Q: What is the target, and what is its binding site like?

A: It is TsaE from an unclassified Lysobacter, a protein involved in making the tRNA modification threonylcarbamoyladenosine. The site combines a short helix bearing acidic and hydrophobic side chains with neighbouring loops and a strand.

Q: Here is the target sequence: MDKFLPNPEATDAFAESLARTQQSPALIWLKGDLGAGKSAFSRAYLRTLGVTGAIKSPTYTLVELYALPDGRQAAHLDLYRLAGPDDVEFLGLPDRASLHIALIEWPEQGAIALGAPDLQIELSMQGEGRDARLTAMNPAAQAWLLRAESALAAL

And the starting design, a 90-residue minibinder: MESRRERRLEEAKRYYEIIKQGIEQVAKNGDIAALLRLFRRVMKRALKKPSFRLLLKALFIEFLKAAANNEEAKEEIIEIYKKYKKELEE

Backbone model:
Amino acid sequence: MDKFLPNPEATDAFAESLARTQQSPALIWLKGDLGAGKSAFSRAYLRTLGVTGAIKSPTYTLVELYALPDGRQAAHLDLYRLAGPDDVEFLGLPDRASLHIALIEWPEQGAIALGAPDLQIELSMQGEGRDARLTAMNPAAQAWLLRAESALAAL
Amino acid sequence: MESRRERRLEEAKRYYEIIKQGIEQVAKNGDIAALLRLFRRVMKRALKKPSFRLLLKALFIEFLKAAANNEEAKEEIIEIYKKYKKELEE
């Protein structure tokens, strides 16, 4: 699925529609160069899930964890500084059963150690906006993308 | 020569920083079992990678700090460290 996001508000709205229509625990790989909107997408996603305090960039800390209202957690990862997947075991992540979502920036540095993604989202600059290439990695993720697009169109 | 030694030190600093962040994540949750699992992973990697050994004592101290309020965990961290040192000597 290819989508044009003309402004930051459009990026936020799509992140919100994905977060509202997520039905099961998931991993999202966020690809794109510096400034492509990965952090903006991640913030909007986390806000929609009910995160209220400061949302810190994980660029230095590698991992930021957020408690969700249902007792599960959301993880926001930036793997840029990893040398490869073998380093992932040192990140101090909670058990997968406790995670509702993992939002993983720079996944090519080692995210495969966390398992296959459900969605891959590649953001790139296009004029004043962003091109988004969304790839569902399984049938449930494809249905998720369709629900998110339907939810956005109903508004 | 010099570049090999510099690469080993830079690699060791990177591992130290990654693992220190992992310790801090686990400590926020008070999850002692996760802390001990993380320390076992660190010791296991140190058997395989010489660069990991360069800052190993500094990491051991960070694990002890994270376990400061749990005597059983401190004792287990010390015991794991002793076993690691014995295995290296063999």
């Amino acid at each position: 699925m290819d989508k044009f996001l003309p402004n930051p508000e459009a990026t936020d709205a799509f992140a919100e529609s994905l977060a509202r229509t997520q039905q099961s625990p998931a991993l999202i790989w966020l690809k794109g160069d510096l400034g492509a909107g990965k952090s903006a997408f991640s913030r909007a996603y986390l806000r929609t899930l009910g995160v209220t305090g400061a949302i810190k960039s994980p660029t230095y800390t590698l991992v930021e964890l957020y408690a969700l209202p249902d007792g599960r957690q959301a993880a926001h990862l930036d793997l840029y500084r990893l040398a490869g997947p073998d380093d992932v075991e040192f990140l101090g992540l909670p058990d997968r059963a406790s995670l509702h979502i993992a939002l993983i920036e720079w996944p090519e540095q080692g995210a495969i150690a966390l398992g296959a993604p459900d969605l891959q989202i590649e953001l790139s600059m296009q004029g004043e906006g962003r091109d988004a290439r969304l790839t569902a990695m399984n049938p449930a993720a494809q249905a998720w993308l369709l629900r998110a697009e339907s939810a956005l169109a109903a508004l | 020569m010099e570049s090999r030694r510099e690469r080993r030190l830079e690699e060791a600093k990177r591992y130290y920083e990654i693992i220190k962040q992992g310790i801090e994540q686990v400590a926020k949750n008070g999850d002692i079992a996760a802390l001990l699992r993380l320390f076992r992973r660190v010791m296991k990697r140190a058997l395989k990678k010489p660069s990991f050994r360069l800052l190993l004592k500094a990491l051991f101290i960070e694990f002890l700090k994270a376990a400061a309020n749990n005597e059983e965990a401190k004792e287990e961290i010390i015991e794991i460290y002793k076993k690691y040192k014995k295995e290296l000597e063999e």

How do they meet?

A: All structures and outcomes here come from computation, not from experiment. Binder helix 1 runs past target Leu62, Leu82, Val63 and Gly92, while helix 2 faces target Asp86, Asp87 and Glu89. Target Phe90 lies among binder Ile19, Leu38, Val42 and Phe52. Each variant carries swaps in the binder and is compared with the parent, the best design up to that point.

Q: What does R45N do?

A: It scores below the parent. Binder Arg45, on helix 2, forms salt bridges with target Asp87 and Glu89, hydrogen-bonds to the Asp86 backbone and leans on Phe90. Asparagine still touches Phe90 and hydrogen-bonds to Glu89, but a short, neutral side chain probably serves this acidic patch less well.

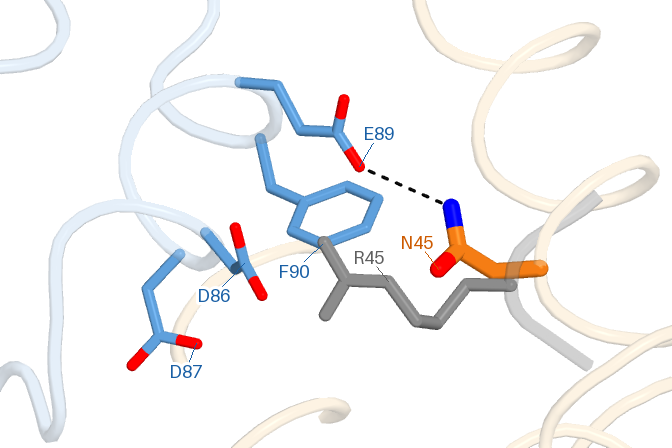
R45N beside target Asp86, Asp87, Glu89 and Phe90, with the old side chain gray, the new one orange and target residues blue. These views use one predicted model apiece and draw its polar contacts as dashes; a bond that most other predictions lack is treated as absent in the text.

Q: How about V26T+F52R?

A: Computed binding goes down sharply, and the binder has no reliable placement. In the parent, Val26 on helix 1 rests against target Gly92, and Phe52 on helix 3 against Phe90. Both swaps put polar groups into nonpolar contacts, so either could be responsible.

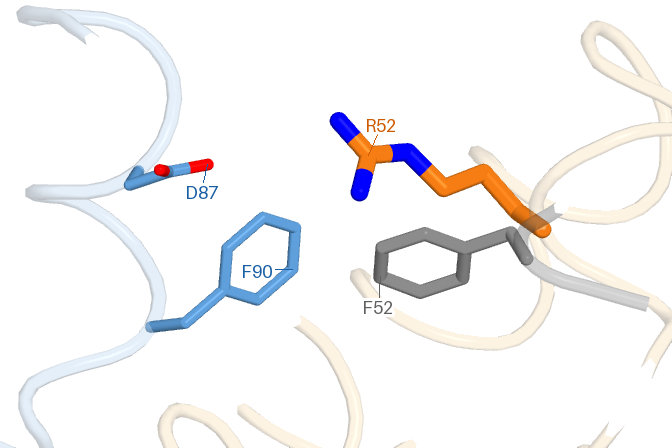
F52R with target Asp87 and Phe90.

Q: And N29R?

A: This variant scores above the parent and takes its place. Asn29, on binder helix 1, only grazes target Leu65 and Gln73. Arginine hydrogen-bonds to the backbone of target Gly92 and Leu93 and lies against Pro94. Its length and hydrogen-bond donors appear well suited to the loop's carbonyl oxygens.

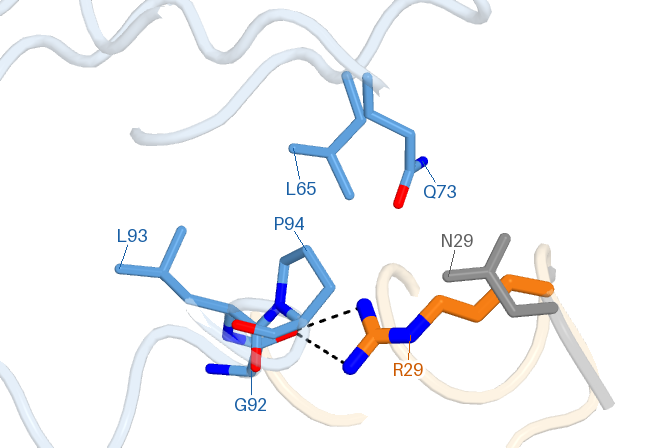
N29R with target Leu65, Gln73, Gly92, Leu93 and Pro94.

Q: What happens with R45A?

A: It is predicted to be harmful. Alanine gives up the salt bridges and the hydrogen bond to target Asp86, and hardly reaches Phe90. Binder Tyr15 and Ile18 pick up contacts with target Asp87, which apparently do not make up the loss.

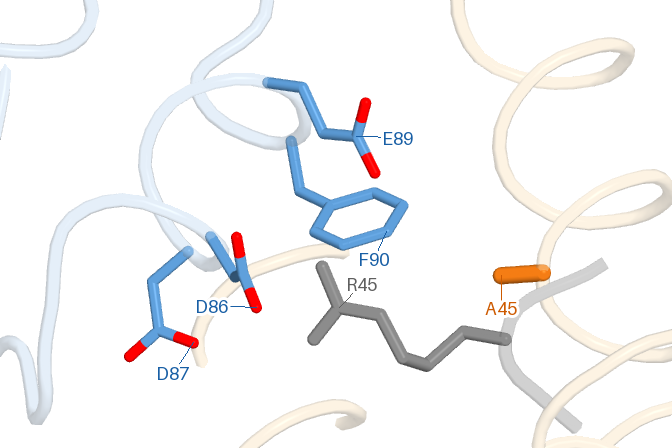
R45A with target Asp86, Asp87, Glu89 and Phe90.

Q: How does E17D+R45I+F52L compare?

A: It is inferior by the score. Binder Ile45 sits against target Asp86 and Phe90 but cannot form arginine's polar bonds. Leu52 only brushes Phe90, and position 17 has no stable contact before or after. The other swaps at 45 make losing arginine a likely cause, though it is not isolated here.

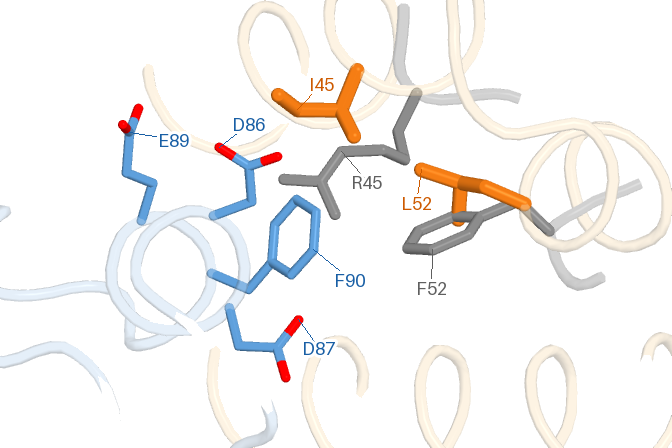
R45I+F52L with target Asp86, Asp87, Glu89 and Phe90.

Q: What about L36V+F52L?

A: Computed binding goes up, and both swaps carry forward. Position 36, on binder helix 2, has no lasting target contact as either residue, and Leu52 loses phenylalanine's contact with target Phe90. Meanwhile, binder Tyr15 meets Phe90 and Ile18 meets Asp87. The helices may settle differently, but the contacts do not clearly explain the gain or assign it to either swap.

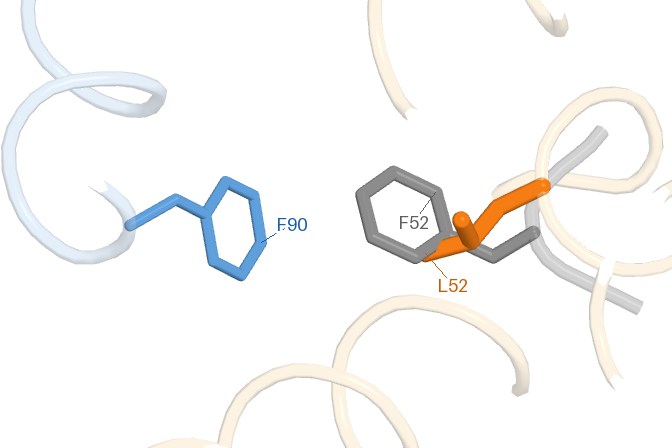
F52L with target Phe90.

Q: What comes of S3T+Q21G?

A: The pair is predicted to be harmless, scoring about level with the parent, which stays. Both sit on binder helix 1, where position 3 makes no steady contact either way. Gly21 drops glutamine's contact with target Thr61, suggesting that this contact adds little.

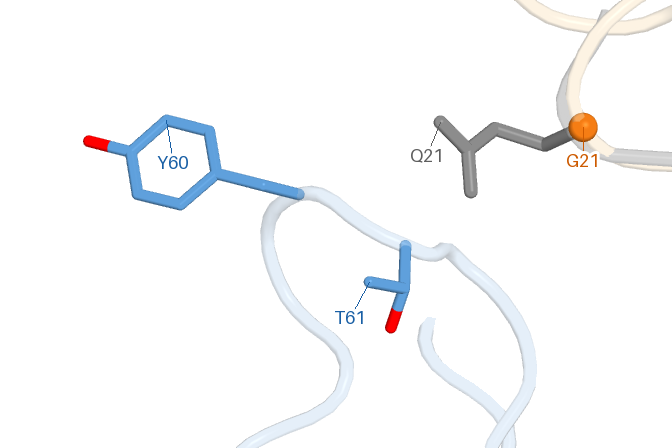
Q21G with target Tyr60 and Thr61.

Q: And E17D+Q25Y?

A: It scores far below the parent, with no dependable model of the complex. On the parent's helix 1, Glu17 forms a salt bridge with target Arg81, and Gln25 touches Val63 and hydrogen-bonds to its backbone. Aspartate may fall short of its partner, or the rigid tyrosine ring may fit poorly beside the strand.

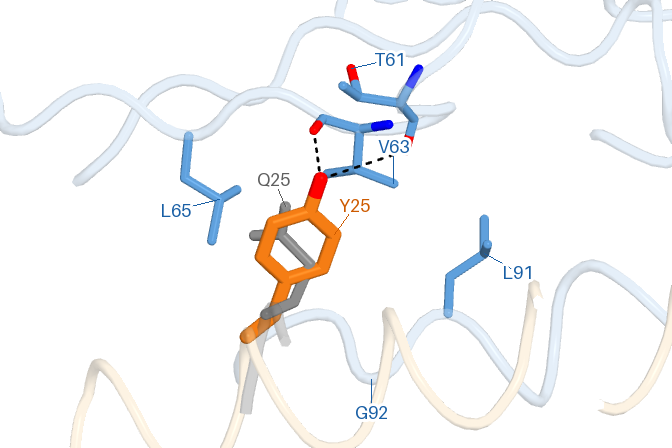
Q25Y with target Thr61, Val63, Leu65, Leu91 and Gly92.

Q: How does R29I fare?

A: Computed binding goes down steeply. Binder Ile29 touches target Leu65 but loses the hydrogen bonds to Gly92 and Leu93 and the contact with Pro94. Binder Lys28 gains a salt bridge with target Glu64, while Arg45 lets go of Asp86. Arg29's hold on the loop may therefore help position the whole binder.

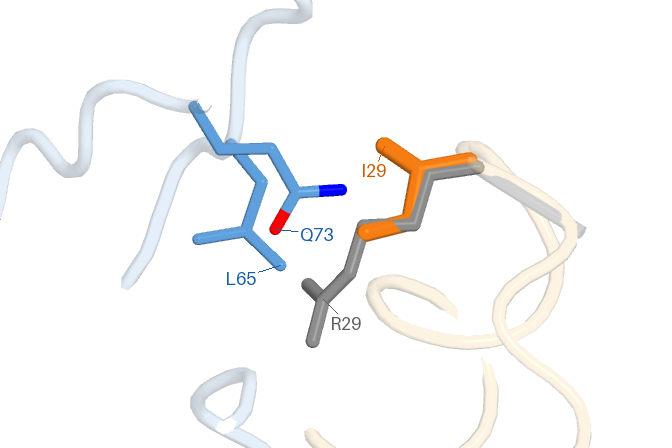
R29I with target Leu65 and Gln73, the old binder superimposed on the new pose.

Q: What is the effect of I18W?

A: It is predicted to be very harmful, leaving the binding pose uncertain. Ile18, on binder helix 1, nestles against target Leu62, Leu82 and Asp87. Tryptophan is also hydrophobic, but its ring system is probably too large for that space.

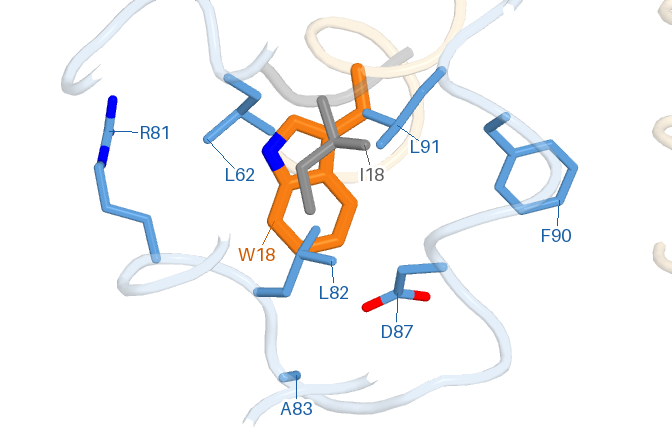
I18W with target Leu62, Leu82, Asp87, Phe90 and Leu91.

Q: What about I19V+R45E?

A: This one is far inferior by the score. Binder Val19, on helix 1, keeps isoleucine's contact with target Phe90. Glu45 also touches Phe90, but brings negative charge close to target Asp86 and Glu89. Repulsion is the likelier cause, despite new salt bridges from binder Arg41 and Lys49 to those residues, though Val19 may contribute.

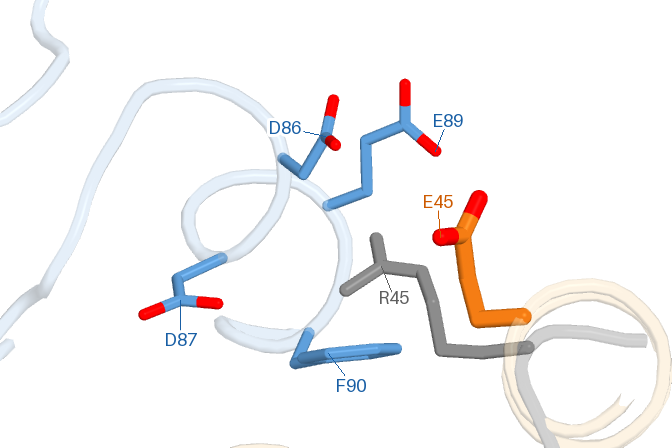
R45E with target Asp86, Asp87, Glu89 and Phe90.

Q: How does R14E+E17R turn out?

A: It scores below the parent. On binder helix 1, Arg14 pairs with target Asp87 and touches Ala83, while Glu17 pairs with target Arg81. Reversing the charges removes both pairings. Glu14 only skims Arg81, and Arg17, although hydrogen-bonded to the target's Tyr60 backbone, sits near Arg81's like charge. The original arrangement seems the better electrostatic match.

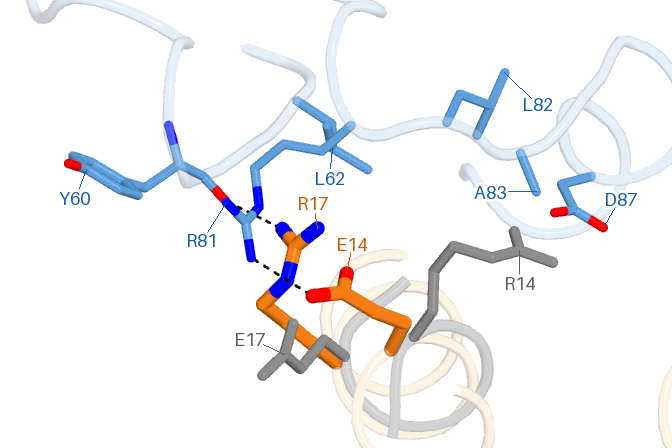
R14E+E17R with target Tyr60, Arg81, Ala83 and Asp87.

Q: And I18L+Q21G+Q25R?

A: It is superior by the score and becomes the parent. Binder Leu18 keeps target Asp87 and trades Leu62 and Leu82 for Phe90. Gly21 gives up Thr61. Arg25 lies along target Val63 and Leu65, hydrogen-bonding to the backbone of Leu91 instead of Val63. Since Q21G made little difference alongside S3T, the gain plausibly comes from 18 or 25, but no swap is isolated.

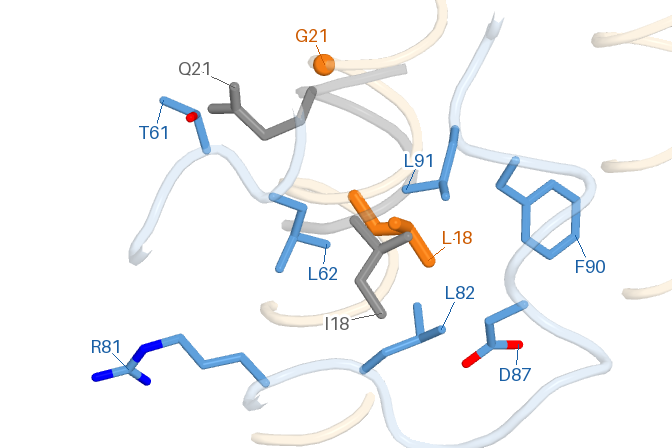
I18L+Q21G with target Thr61, Leu62, Leu82, Asp87 and Phe90.

Q: What does L18I+G22E+V42A do?

A: Computed binding goes down a long way, and the complex cannot be modelled with confidence. In the parent, Leu18 and helix 2's Val42 both touch target Phe90, while helix 1's Gly22 lies just off Phe90, Leu91 and Gly92. Glutamate may crowd a charge into that gap, and alanine may leave Phe90 less covered. Ile18 was tolerated in earlier parents, so it is the weakest suspect.

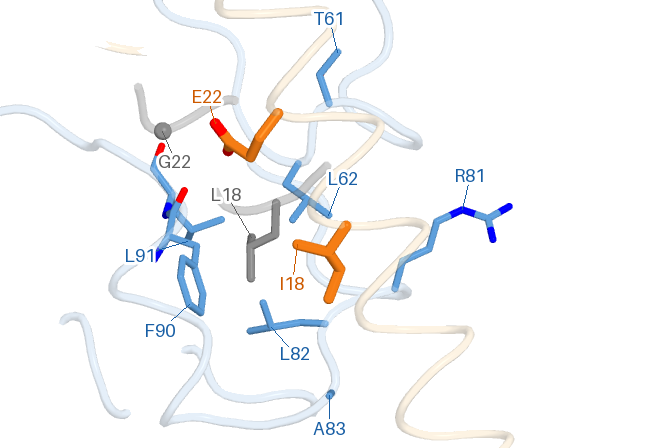
L18I+G22E with target Thr61, Leu62, Leu82, Phe90 and Leu91.

Q: How about R25I?

A: It is predicted to be harmless, with no clear gain, so Arg25 stays. Binder Ile25 loses the hydrogen bond to target Leu91 but keeps Val63 and Leu65 and adds Gly92. Nonpolar contact with the strand seems to serve about as well here, without any positive charge.

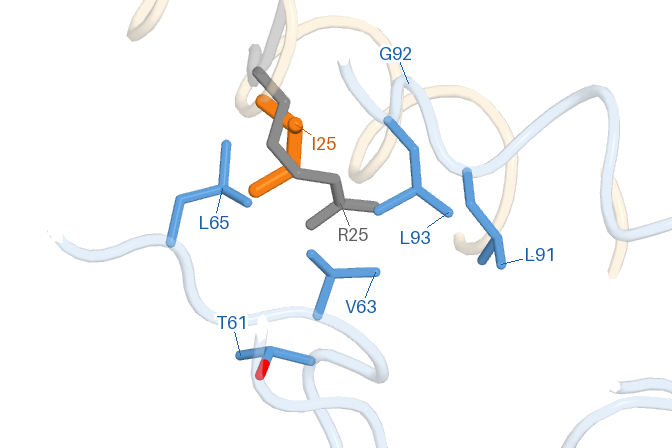
R25I with target Val63, Leu65, Leu91 and Gly92.

Q: What happens with L38V+R41K+V42L?

A: It scores below the parent. On binder helix 2, Val38 and Leu42 both still touch target Phe90. Lys41 stays against Glu89 but lacks arginine's hydrogen bond to its backbone. That loss, or a poorer fit around the Phe90 ring, could account for the drop.

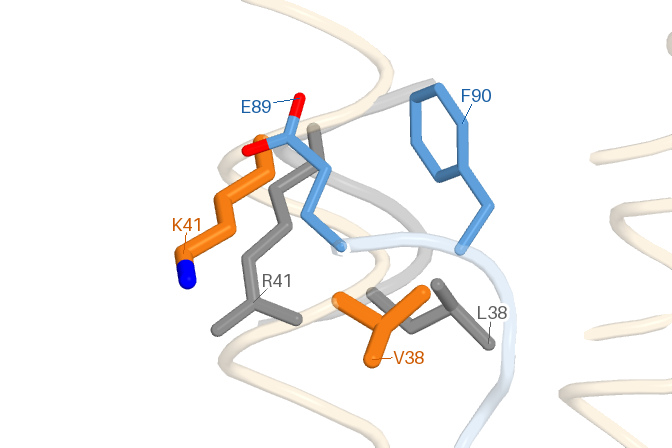
L38V+R41K with target Glu89 and Phe90.

Q: And R45K?

A: The swap is predicted to be harmful. Binder Lys45 keeps the positive charge and touches target Phe90, yet loses the salt bridges to Asp87 and Glu89 and the hydrogen bond to Asp86. Charge alone appears insufficient, probably because arginine's broad guanidinium group can engage several partners at once.

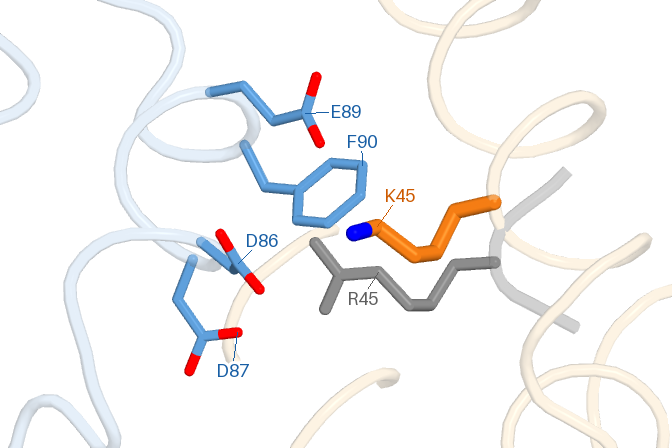
R45K with target Asp86, Asp87, Glu89 and Phe90.

Q: What about I19W?

A: It is inferior by the score. Binder Trp19 touches target Phe90 as isoleucine does, while binder Tyr15 moves from Phe90 to Asp87 and Arg41 gains contact with Phe90. The bulky ring may disturb the packing there, though the contacts show no obvious net loss.

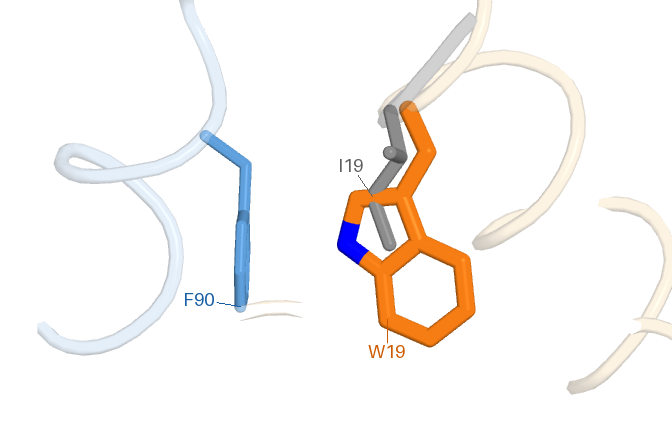
I19W with target Phe90.

Q: Which design is best overall?

A: The one carrying I18L+Q21G+Q25R+N29R+L36V+F52L. It scores far above the starting design, and its interface is predicted with confidence.

Its sequence is: MESRRERRLEEAKRYYELIKGGIERVAKRGDIAALVRLFRRVMKRALKKPSLRLLLKALFIEFLKAAANNEEAKEEIIEIYKKYKKELEE

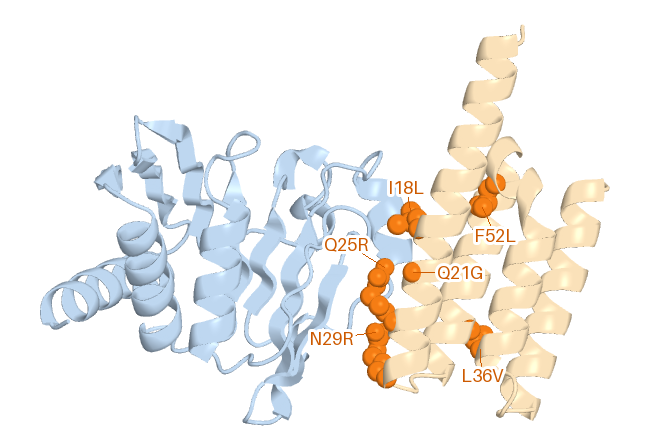
The whole final complex, with the target pale blue, the binder pale orange and side chains that differ from the start as orange spheres.

Q: So what does this target want from a binder?

A: The predictions favor a hydrophobic cradle for target Phe90, formed by binder Tyr15, Leu18, Ile19, Leu38 and Val42, with moderately sized aliphatic side chains at 18 and 19. Around it, they favor arginines. Binder Arg45 engages the acidic patch of target Asp86, Asp87 and Glu89, and even lysine does not match it. Arg29 holds the backbone of the target's Gly92–Leu93 loop. Arg41 bonds to the Glu89 backbone, though its contribution is not isolated.

Binder position 25 takes arginine or isoleucine against target Val63 and Leu65, and Val26 sits against Gly92. Positions 21 and 52 seem not to need a direct contact.

The predictions argue against tryptophan at 18 or 19, against giving up arginine at 29 or 45, and against reversing the charges at 14 and 17 together. Glutamate at 22 or 45, tyrosine at 25, threonine at 26 and arginine at 52 also call for caution, although each appears only alongside other swaps in a variant that scores far below its parent.